Tuning a nanobody against ferrous iron transport protein A

The target is ferrous iron transport protein A (FeoA), a small protein involved in microbial iron uptake.

Target sequence: MREYITLAELPAGKRARIIGIHGGHRARLRLYSMGIREGIEIKKLSGLFHRGPSIIEVGNAQIAIGFGIARRILVEVLE

Starting nanobody: QVQLVESGGGVVQTGDSLMLSCTVSGHTSSIHRMGWFRQTPRKQREFVAAIKWSSSSPIYGNSVKGRFTVSRDNAKNMVYLRMNSLKPEDTAVYFCAVRVPVGGTSDDDIYRVYWGQGTQVTVSS

Predicted complex (target, then binder):
């Protein structure tokens, strides 16, 4: 059984694969420009409780994604 | 693009004060927010404090509110963390961090995060 949740809901320390990026076209293009796209694996490094930004690791880069965007990124939890 | 170097860590006793410094160099004109995180070996990196580059509005984690003060010196490209009333629970590696916008300017946007190498703070009883 696959578990699909948003990036905002992903617990810190967990790895996940991006399934979908739902939101504005501009936000998607900016994420794509950083290599953040469907199919890639990320690790959530930190998140403030309740509506805070999500800090993730993608390759060698660390990216903070605001709550409004993070709640529209669907991920499959990997561990 | 941006380099960060922390200093000021060390071994202190419960109740002591300590001030950490972070020197920020490189393309600093695009920095949105600066802050401090801390980490112990078995825990995730915990938010400590942050300050917006454009205003002097600090934000603190609940475990340090009232005891720690974050500030900045724009002329020197430095951010500081004054830690008062230190407890053994404050023992950690402290990381300076900055957020730089990627094509946007809002707080609900996307940022590249840069970290320093960390400085150890040890609080003994």
């Amino acid at each position: 059984m696959r578990e699909y949740i948003t990036l905002a809901e992903l617990p810190a320390g967990k790895r996940a694969r991006i399934i979908g990026i739902h939101g504005g076209h501009r936000a998607r293009l900016r994420l794509y420009s950083m290599g953040i796209r469907e199919g890639i694996e990320i690790k959530k490094l930190s998140g403030l409780f309740h509506r805070g930004p999500s800090i993730i690791e993608v390759g060698n880069a660390q990216i903070a994604i605001g709550f409004g965007i993070a709640r529209r990124i669907l991920v499959e939890v990997l561990e | 693009q941006v380099q960060l170097v922390e200093s000021g860590g060390g071994v202190v006793q419960t109740g002591d004060s300590l001030m950490l410094s972070c020197t920020v160099s490189g393309h600093t004109s695009s920095i949105h927010r600066m802050g401090w995180f801390r980490q112990t070996p078995r825990k995730q990196r915990e938010f400590v404090a942050a300050i917006k580059w454009s205003s002097s509005s600090p934000i603190y984690g609940n475990s340090v509110k009232g005891r720690f003060t974050v500030s900045r010196d724009n002329a020197k490209n430095m951010v500081y963390l004054r830690m008062n009333s230190l407890k053994p629970e404050d023992t950690a590696v402290y990381f300076c961090a900055v957020r730089v916008p990627v094509g946007g300017t809002s707080d609900d946007d996307i940022y590249r995060v840069y970290w320093g190498q960390g400085t150890q703070v040890t609080v003994s009883s």

The site includes a helix bearing Arg30, Leu31 and Met34, and a strand from Gln62 to Ile65 that leads through Gly66 into a short helix at Phe67 to Ile69. Nearby lie Ile55 and a loop carrying Leu48 and Phe49. The starting nanobody lays CDR3 along the strand, pairing backbone to backbone, while framework residues touch Leu48, Ile55 and Gln62.

All structures and outcomes here come from computation, and no affinity has been measured. Numbering is sequential along each chain, without antibody conventions. Each mutant is compared with its parent, the best design so far.

1. V102A shortens a CDR3 valine that packs against target Met34. As long as this replacement is included, the binder is predicted to underperform the parent, which stays. The mutant has no reliable pose, so its contacts are unknown. Alanine may be too small to cover the methionine.

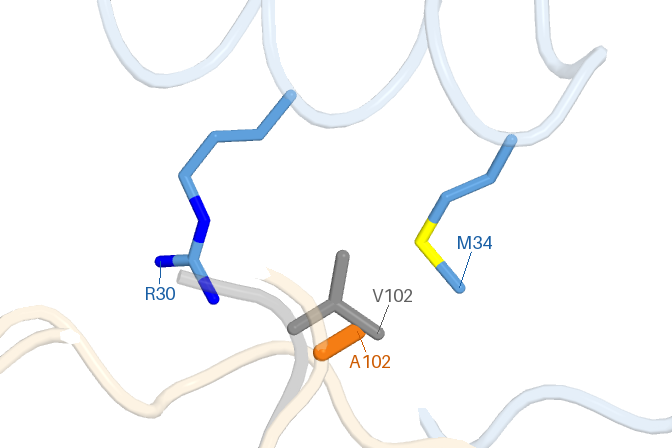
V102A beside target Arg30 and Met34, with the old side chain gray, the new one orange and the target's residues blue. In every panel, a dashed line is a polar contact in that particular model; the text follows the consensus of the predictions, so the two can differ.

2. I110F puts an aromatic ring in place of a CDR3 isoleucine that touches target Arg30, Leu31, Met34 and Ile69. If it goes ahead, the parent is expected to remain the better binder. Again the model cannot place the nanobody with confidence. The space between the target's helices may be too tight for a rigid ring.

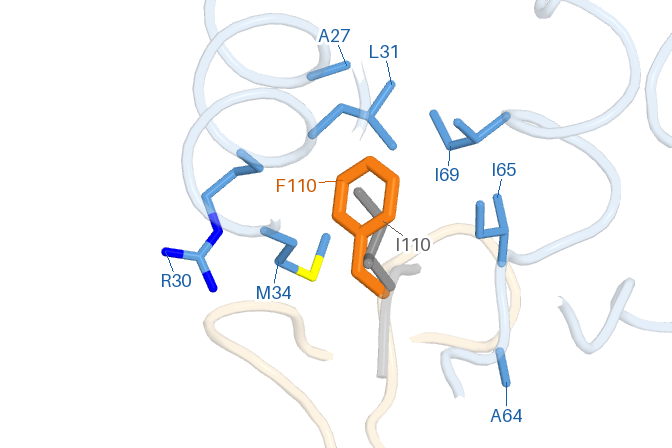
I110F among target residues including Arg30, Leu31, Met34 and Ile69.

3. I59R/I110V trims that same isoleucine and adds a charge at CDR2 position 59, which has no steady target contact. The change seems to help predicted binding, and this mutant becomes the parent. Val110 keeps only Arg30 and Leu31, and Arg59 finds no steady partner. Elsewhere, binder Asp109 now packs on Arg30 and binder Trp115 on Ile55. A smaller side chain may let CDR3 settle better, but neither replacement is tested alone.

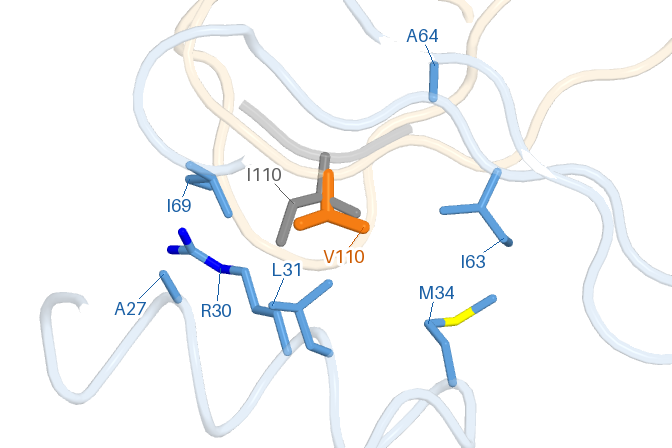
I110V with target Arg30, Leu31, Met34 and Ile69 among the residues drawn.

4. R33Y/G103W replaces a CDR1 arginine with no steady target contact and a CDR3 glycine that grazes target Arg30. Consider this pair, which is predicted to worsen binding greatly, so the parent stays. No dependable pose emerges. Either aromatic could be responsible.

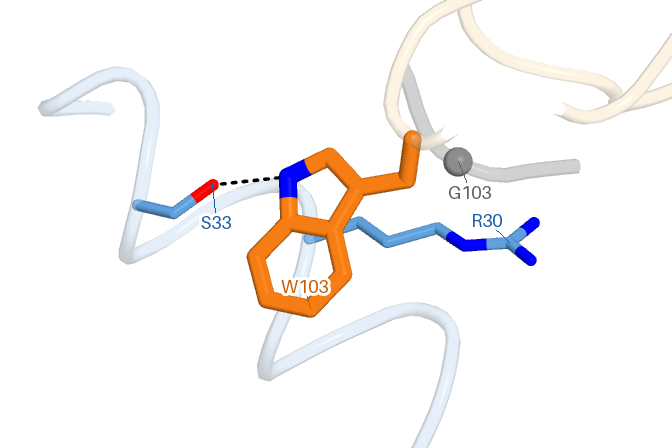
G103W near target Arg30 and Ser33.

5. H32T/G103W combines the same tryptophan with a replacement of CDR1 His32, which makes no lasting contact with the target. As long as both are included, the binder is expected to fall far short of the parent. The pose is again uncertain. Suspicion falls on the shared tryptophan, though the threonine may contribute.

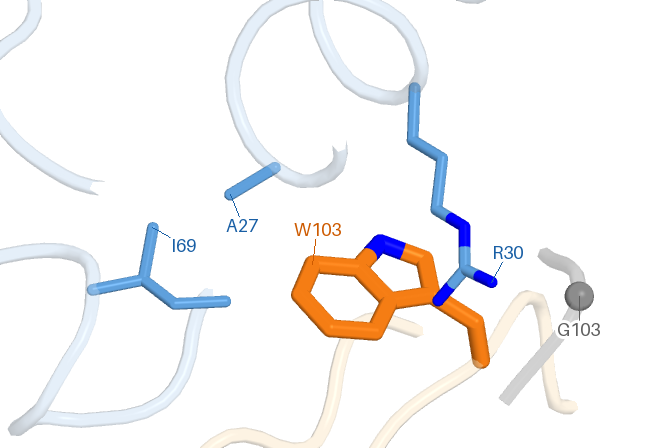
G103W with target Ala27, Arg30 and Ile69.

6. G103W now stands alone, at the glycine that brushes target Arg30. If it goes ahead, the parent is predicted to bind better, and so it is kept. The tryptophan is enough to leave the pose unresolved, perhaps because it is too bulky or restricts a bend that glycine allows. The loss is smaller than in mutants 4 and 5, suggesting that their CDR1 replacements add a cost.

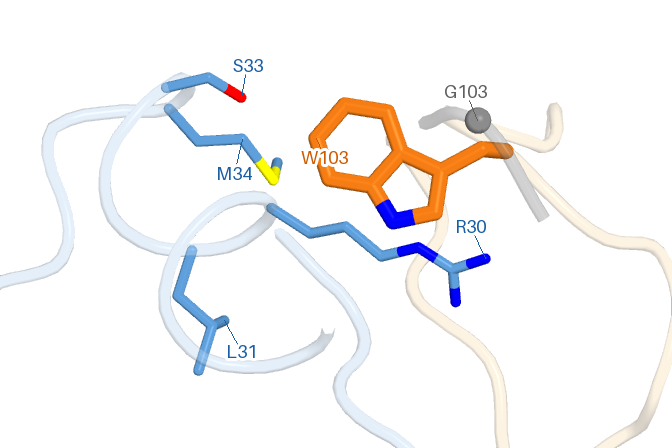
G103W beside target Arg30, Leu31, Ser33 and Met34.

7. R99L replaces a CDR3 arginine that only skims target Pro53 and Ala64. The change seems to help predicted binding a great deal, and it is carried forward. Leu99 packs on Ala64, and binder Arg33, Phe47 and Arg59 all gain contact with target Phe49. The likely lesson is that a long, charged side chain suits this nonpolar patch poorly, whereas leucine lets the neighboring surfaces close together.

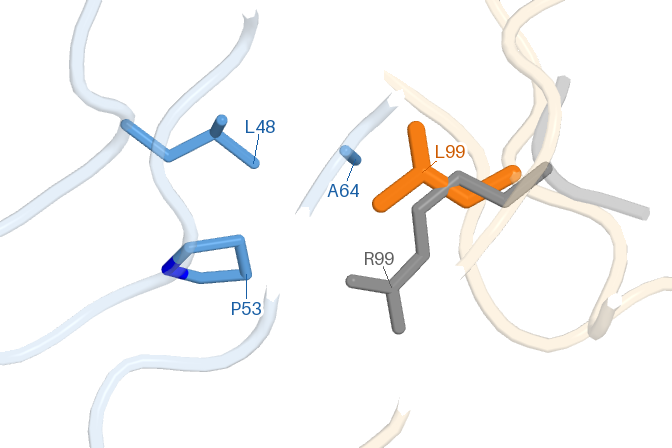
R99L with target Leu48, Pro53 and Ala64.

8. M34A/D109N changes the binder's own Met34, in CDR1 and without steady target contact, and CDR3 Asp109. The aspartate packs and forms a salt bridge with target Arg30, and its backbone hydrogen-bonds to Gly66. Consider this pair, which improves computed binding and gives the new parent. Asn109 keeps only the backbone bond, and Ala34 has no steady contact. Binder Asp108, however, gains a hydrogen bond to the backbone of Ile69. Removing an adjacent negative charge may help Asp108 settle, although an indirect effect of Ala34 is also possible.

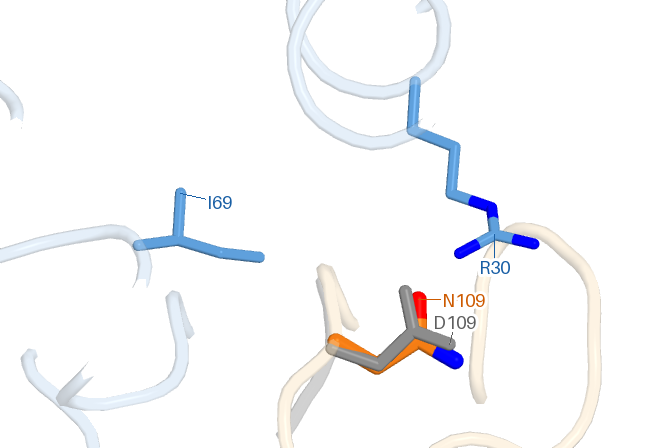
D109N with target Arg30 and Ile69.

9. R112K exchanges one positive side chain for another at a CDR3 position that rests on target Met34. As long as it is included, the binder is expected to track the parent closely, and the parent is retained. Lysine makes the same contact, probably because either residue offers a hydrocarbon stem to the methionine.

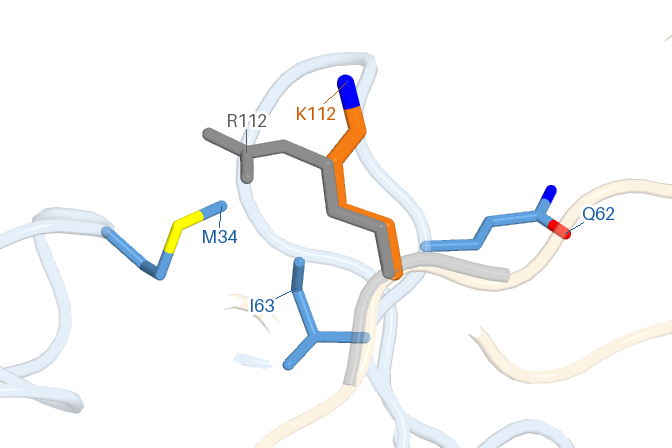
R112K near target Met34, Gln62 and Ile63.

10. Y111N replaces a CDR3 tyrosine that both packs on target Ala64 and pairs with its backbone. If it goes ahead, the parent is predicted to be the better binder, so the tyrosine stays. Asn111 keeps the backbone bond but loses the packing. Binder Val102 also leaves Arg30, and Asp108 loses its contact with Gly66 and its hydrogen bond to Phe67. The ring appears to brace the surrounding loop.

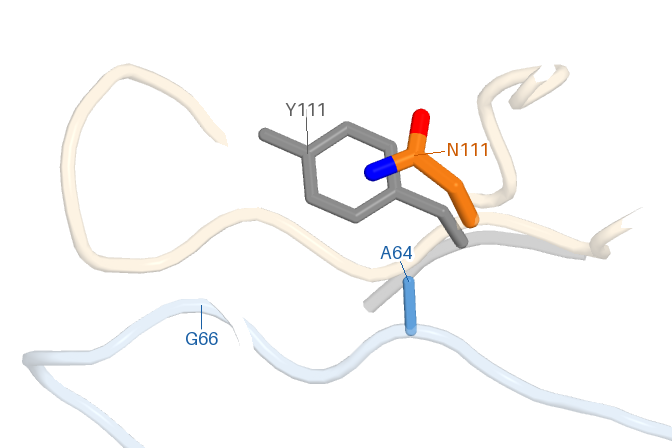
Y111N with target Ala64 and Gly66.

11. R33K/Y111N repeats that replacement of the tyrosine on Ala64 and also changes binder Arg33, which now packs on target Phe49. The change seems to hurt predicted binding badly, and it is dropped. The losses of mutant 10 recur, and Lys33 makes no steady contact. The larger penalty suggests that Arg33 matters, perhaps because its flat guanidinium group lies well against an aromatic ring.

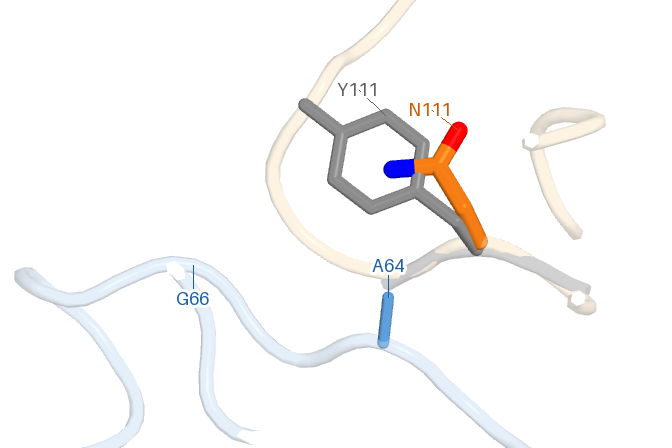
Y111N, from the double mutant, beside target Ala64 and Gly66.

12. G103I/D108S alters the glycine near target Arg30 and CDR3 Asp108, which packs on Gly66 and Gly68 and hydrogen-bonds to the backbone of Phe67, Gly68 and Ile69. Consider this pair, which worsens modelled binding and is set aside. Ile103 still only grazes Arg30, while Ser108 gives up the aspartate's contacts and touches Arg30 instead. Binder Arg112 loses Met34, and new packing by Leu99 and Asn109 does not compensate. A carboxylate suits the exposed backbone NH groups at the start of a helix, so its loss is a plausible cause, though Ile103 may share the blame.

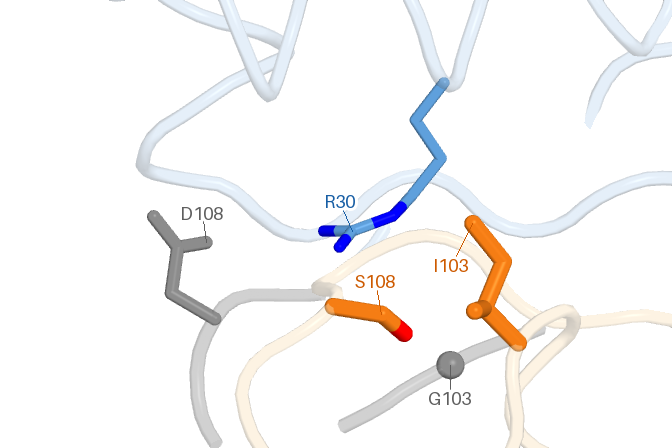
D108S and G103I near target Arg30, with the old binder laid onto the new pose.

13. V102W/G104T enlarges two CDR3 residues: the valine now packed on target Arg30 and Met34, and a glycine that lightly touches Arg30. As long as both are included, the binder is predicted to underperform the parent, which stays. Trp102 holds only Met34, and Thr104 has no steady contact. Binder Val110 gains Met34, but Asp108 loses Gly66 and its bonds to Phe67 and Gly68. The added bulk may shift the loop away from the short helix.

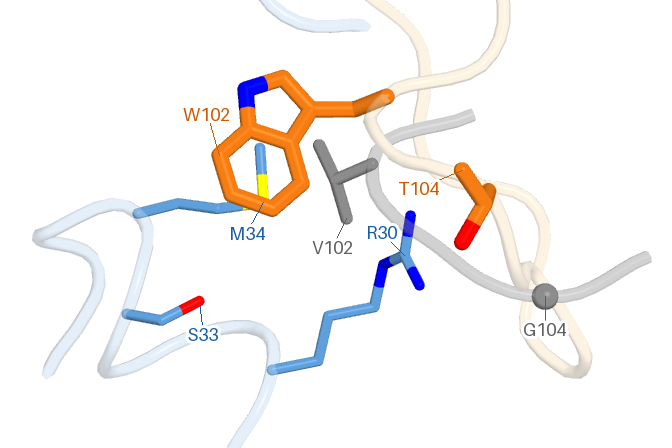
V102W and G104T with target Arg30, Ser33 and Met34.

14. Y111A cuts the tyrosine on target Ala64 back to a methyl group. If it goes ahead, the parent is expected to bind better, and it is kept. The backbone bond survives and binder Asn109 gains Ile69, but the same contacts disappear as in mutant 10. Since a polar and a nonpolar substitute behave alike, the missing ring is the likely cause.

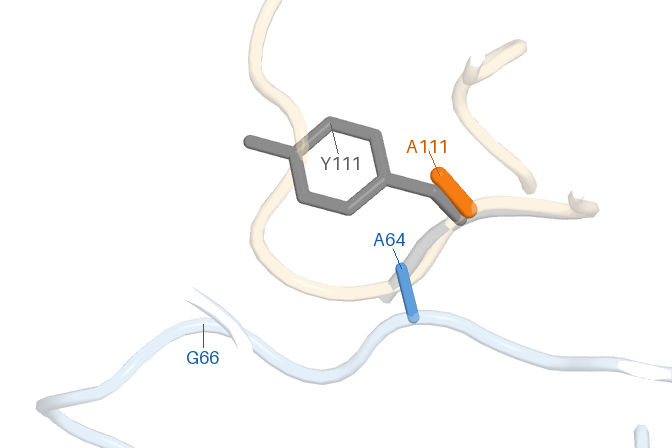
Y111A with target Ala64 and Gly66.

15. N109D/R112Y restores aspartate at the position paired with target Gly66 and replaces the arginine lying on target Met34. The change seems to hurt predicted binding, so the parent stands. Tyr112 touches both Met34 and Ile63, and Asp109 keeps the backbone bond without regaining its salt bridge. Asp108 loses Gly66 and its bonds to Phe67 and Ile69. This fits the idea that neighboring acids interfere, but the tyrosine's part cannot be separated.

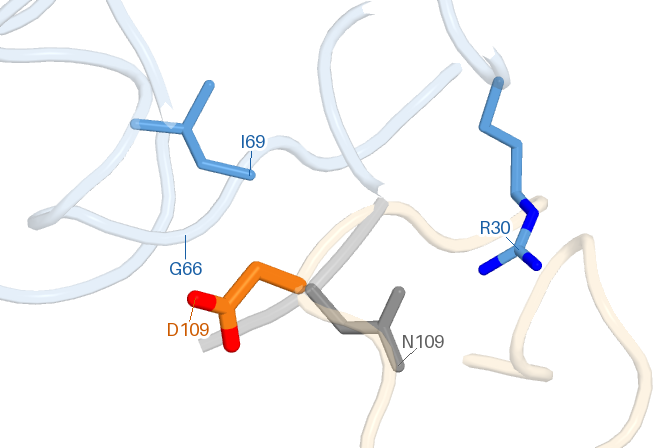
N109D with target Arg30, Gly66 and Ile69.

16. L99M/Y111H changes two binder residues that pack on target Ala64. Consider this pair, which is computed to worsen binding and is not kept. Met99 reaches further, touching Leu48 and Ile55 as well as Ala64. His111 retains only the backbone bond, and Asp108 loses Gly66 and its bonds to Phe67 and Gly68. The pattern resembles the other Tyr111 replacements, suggesting that the smaller ring is inadequate, and it leaves methionine's own effect unknown.

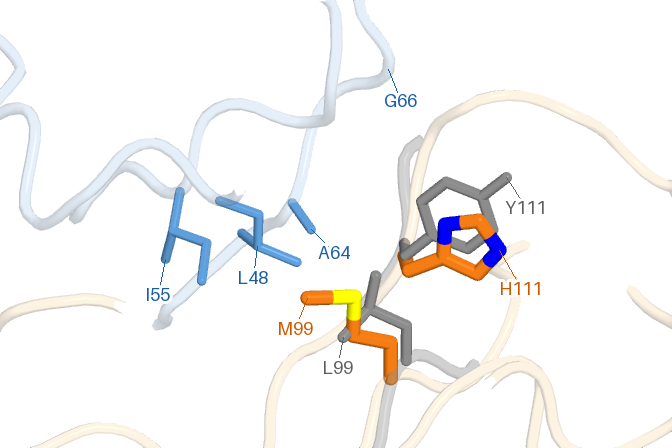
Y111H and L99M with target Leu48, Ile55, Ala64 and Gly66.

17. A50V/Y111Q enlarges a CDR2 alanine that just reaches target Leu48 and replaces the tyrosine on Ala64. As long as both are included, the binder is predicted to trail the parent, which stays. Val50 packs on Leu48 and Phe49, and Asn109 gains Ile69, but binder Arg33 loses Phe49. Gln111 keeps only the backbone bond, while Asp108 loses Gly66 and its bond to Phe67. Removing the ring again probably outweighs the gains, though the valine is not tested alone.

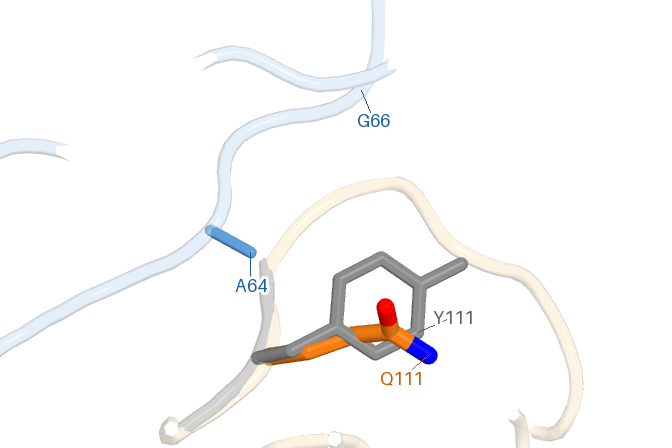
Y111Q with target Ala64 and Gly66.

The best design is mutant 8, which carries M34A/I59R/R99L/D109N/I110V. It has a confidently modelled interface and is predicted to bind far better than the starting nanobody.

Final sequence: QVQLVESGGGVVQTGDSLMLSCTVSGHTSSIHRAGWFRQTPRKQREFVAAIKWSSSSPRYGNSVKGRFTVSRDNAKNMVYLRMNSLKPEDTAVYFCAVLVPVGGTSDDNVYRVYWGQGTQVTVSS

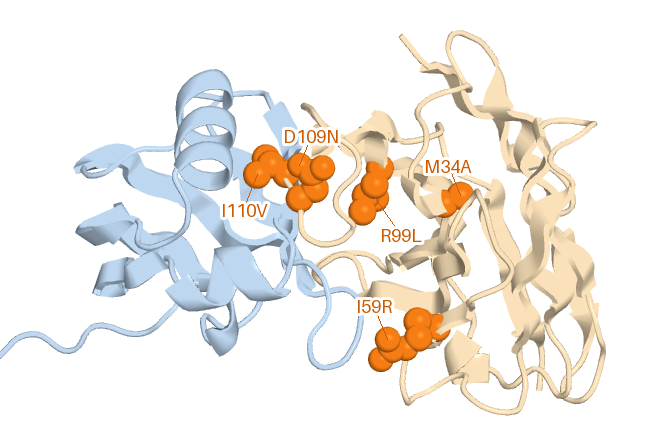
The final complex, with the target pale blue, the binder pale orange and side chains that differ from the start as orange spheres.

For this target, the predictions favor a CDR3 whose backbone at positions 109, 111 and 113 pairs with target Gly66, Ala64 and Gln62. Over Ala64 they favor leucine rather than arginine at 99, the largest single gain, and tyrosine at 111. They favor Asp108 against the backbone of the short helix, with neutral Asn109 beside it, although neither is tested in isolation. Against the Arg30 helix, modest valines at 102 and 110 fare best, and 112 accepts arginine or lysine. Binder Arg33, Phe47 and Arg59 cover target Phe49, while Phe37, Val113 and Trp115 pack around Ile55.

The predictions argue against large aromatics at 103 and 110, and probably at 102, and against shrinking Val102 or Tyr111 or replacing Arg33. Extra packing elsewhere does not rescue the mutants in which Asp108 loosens its hold on the short helix.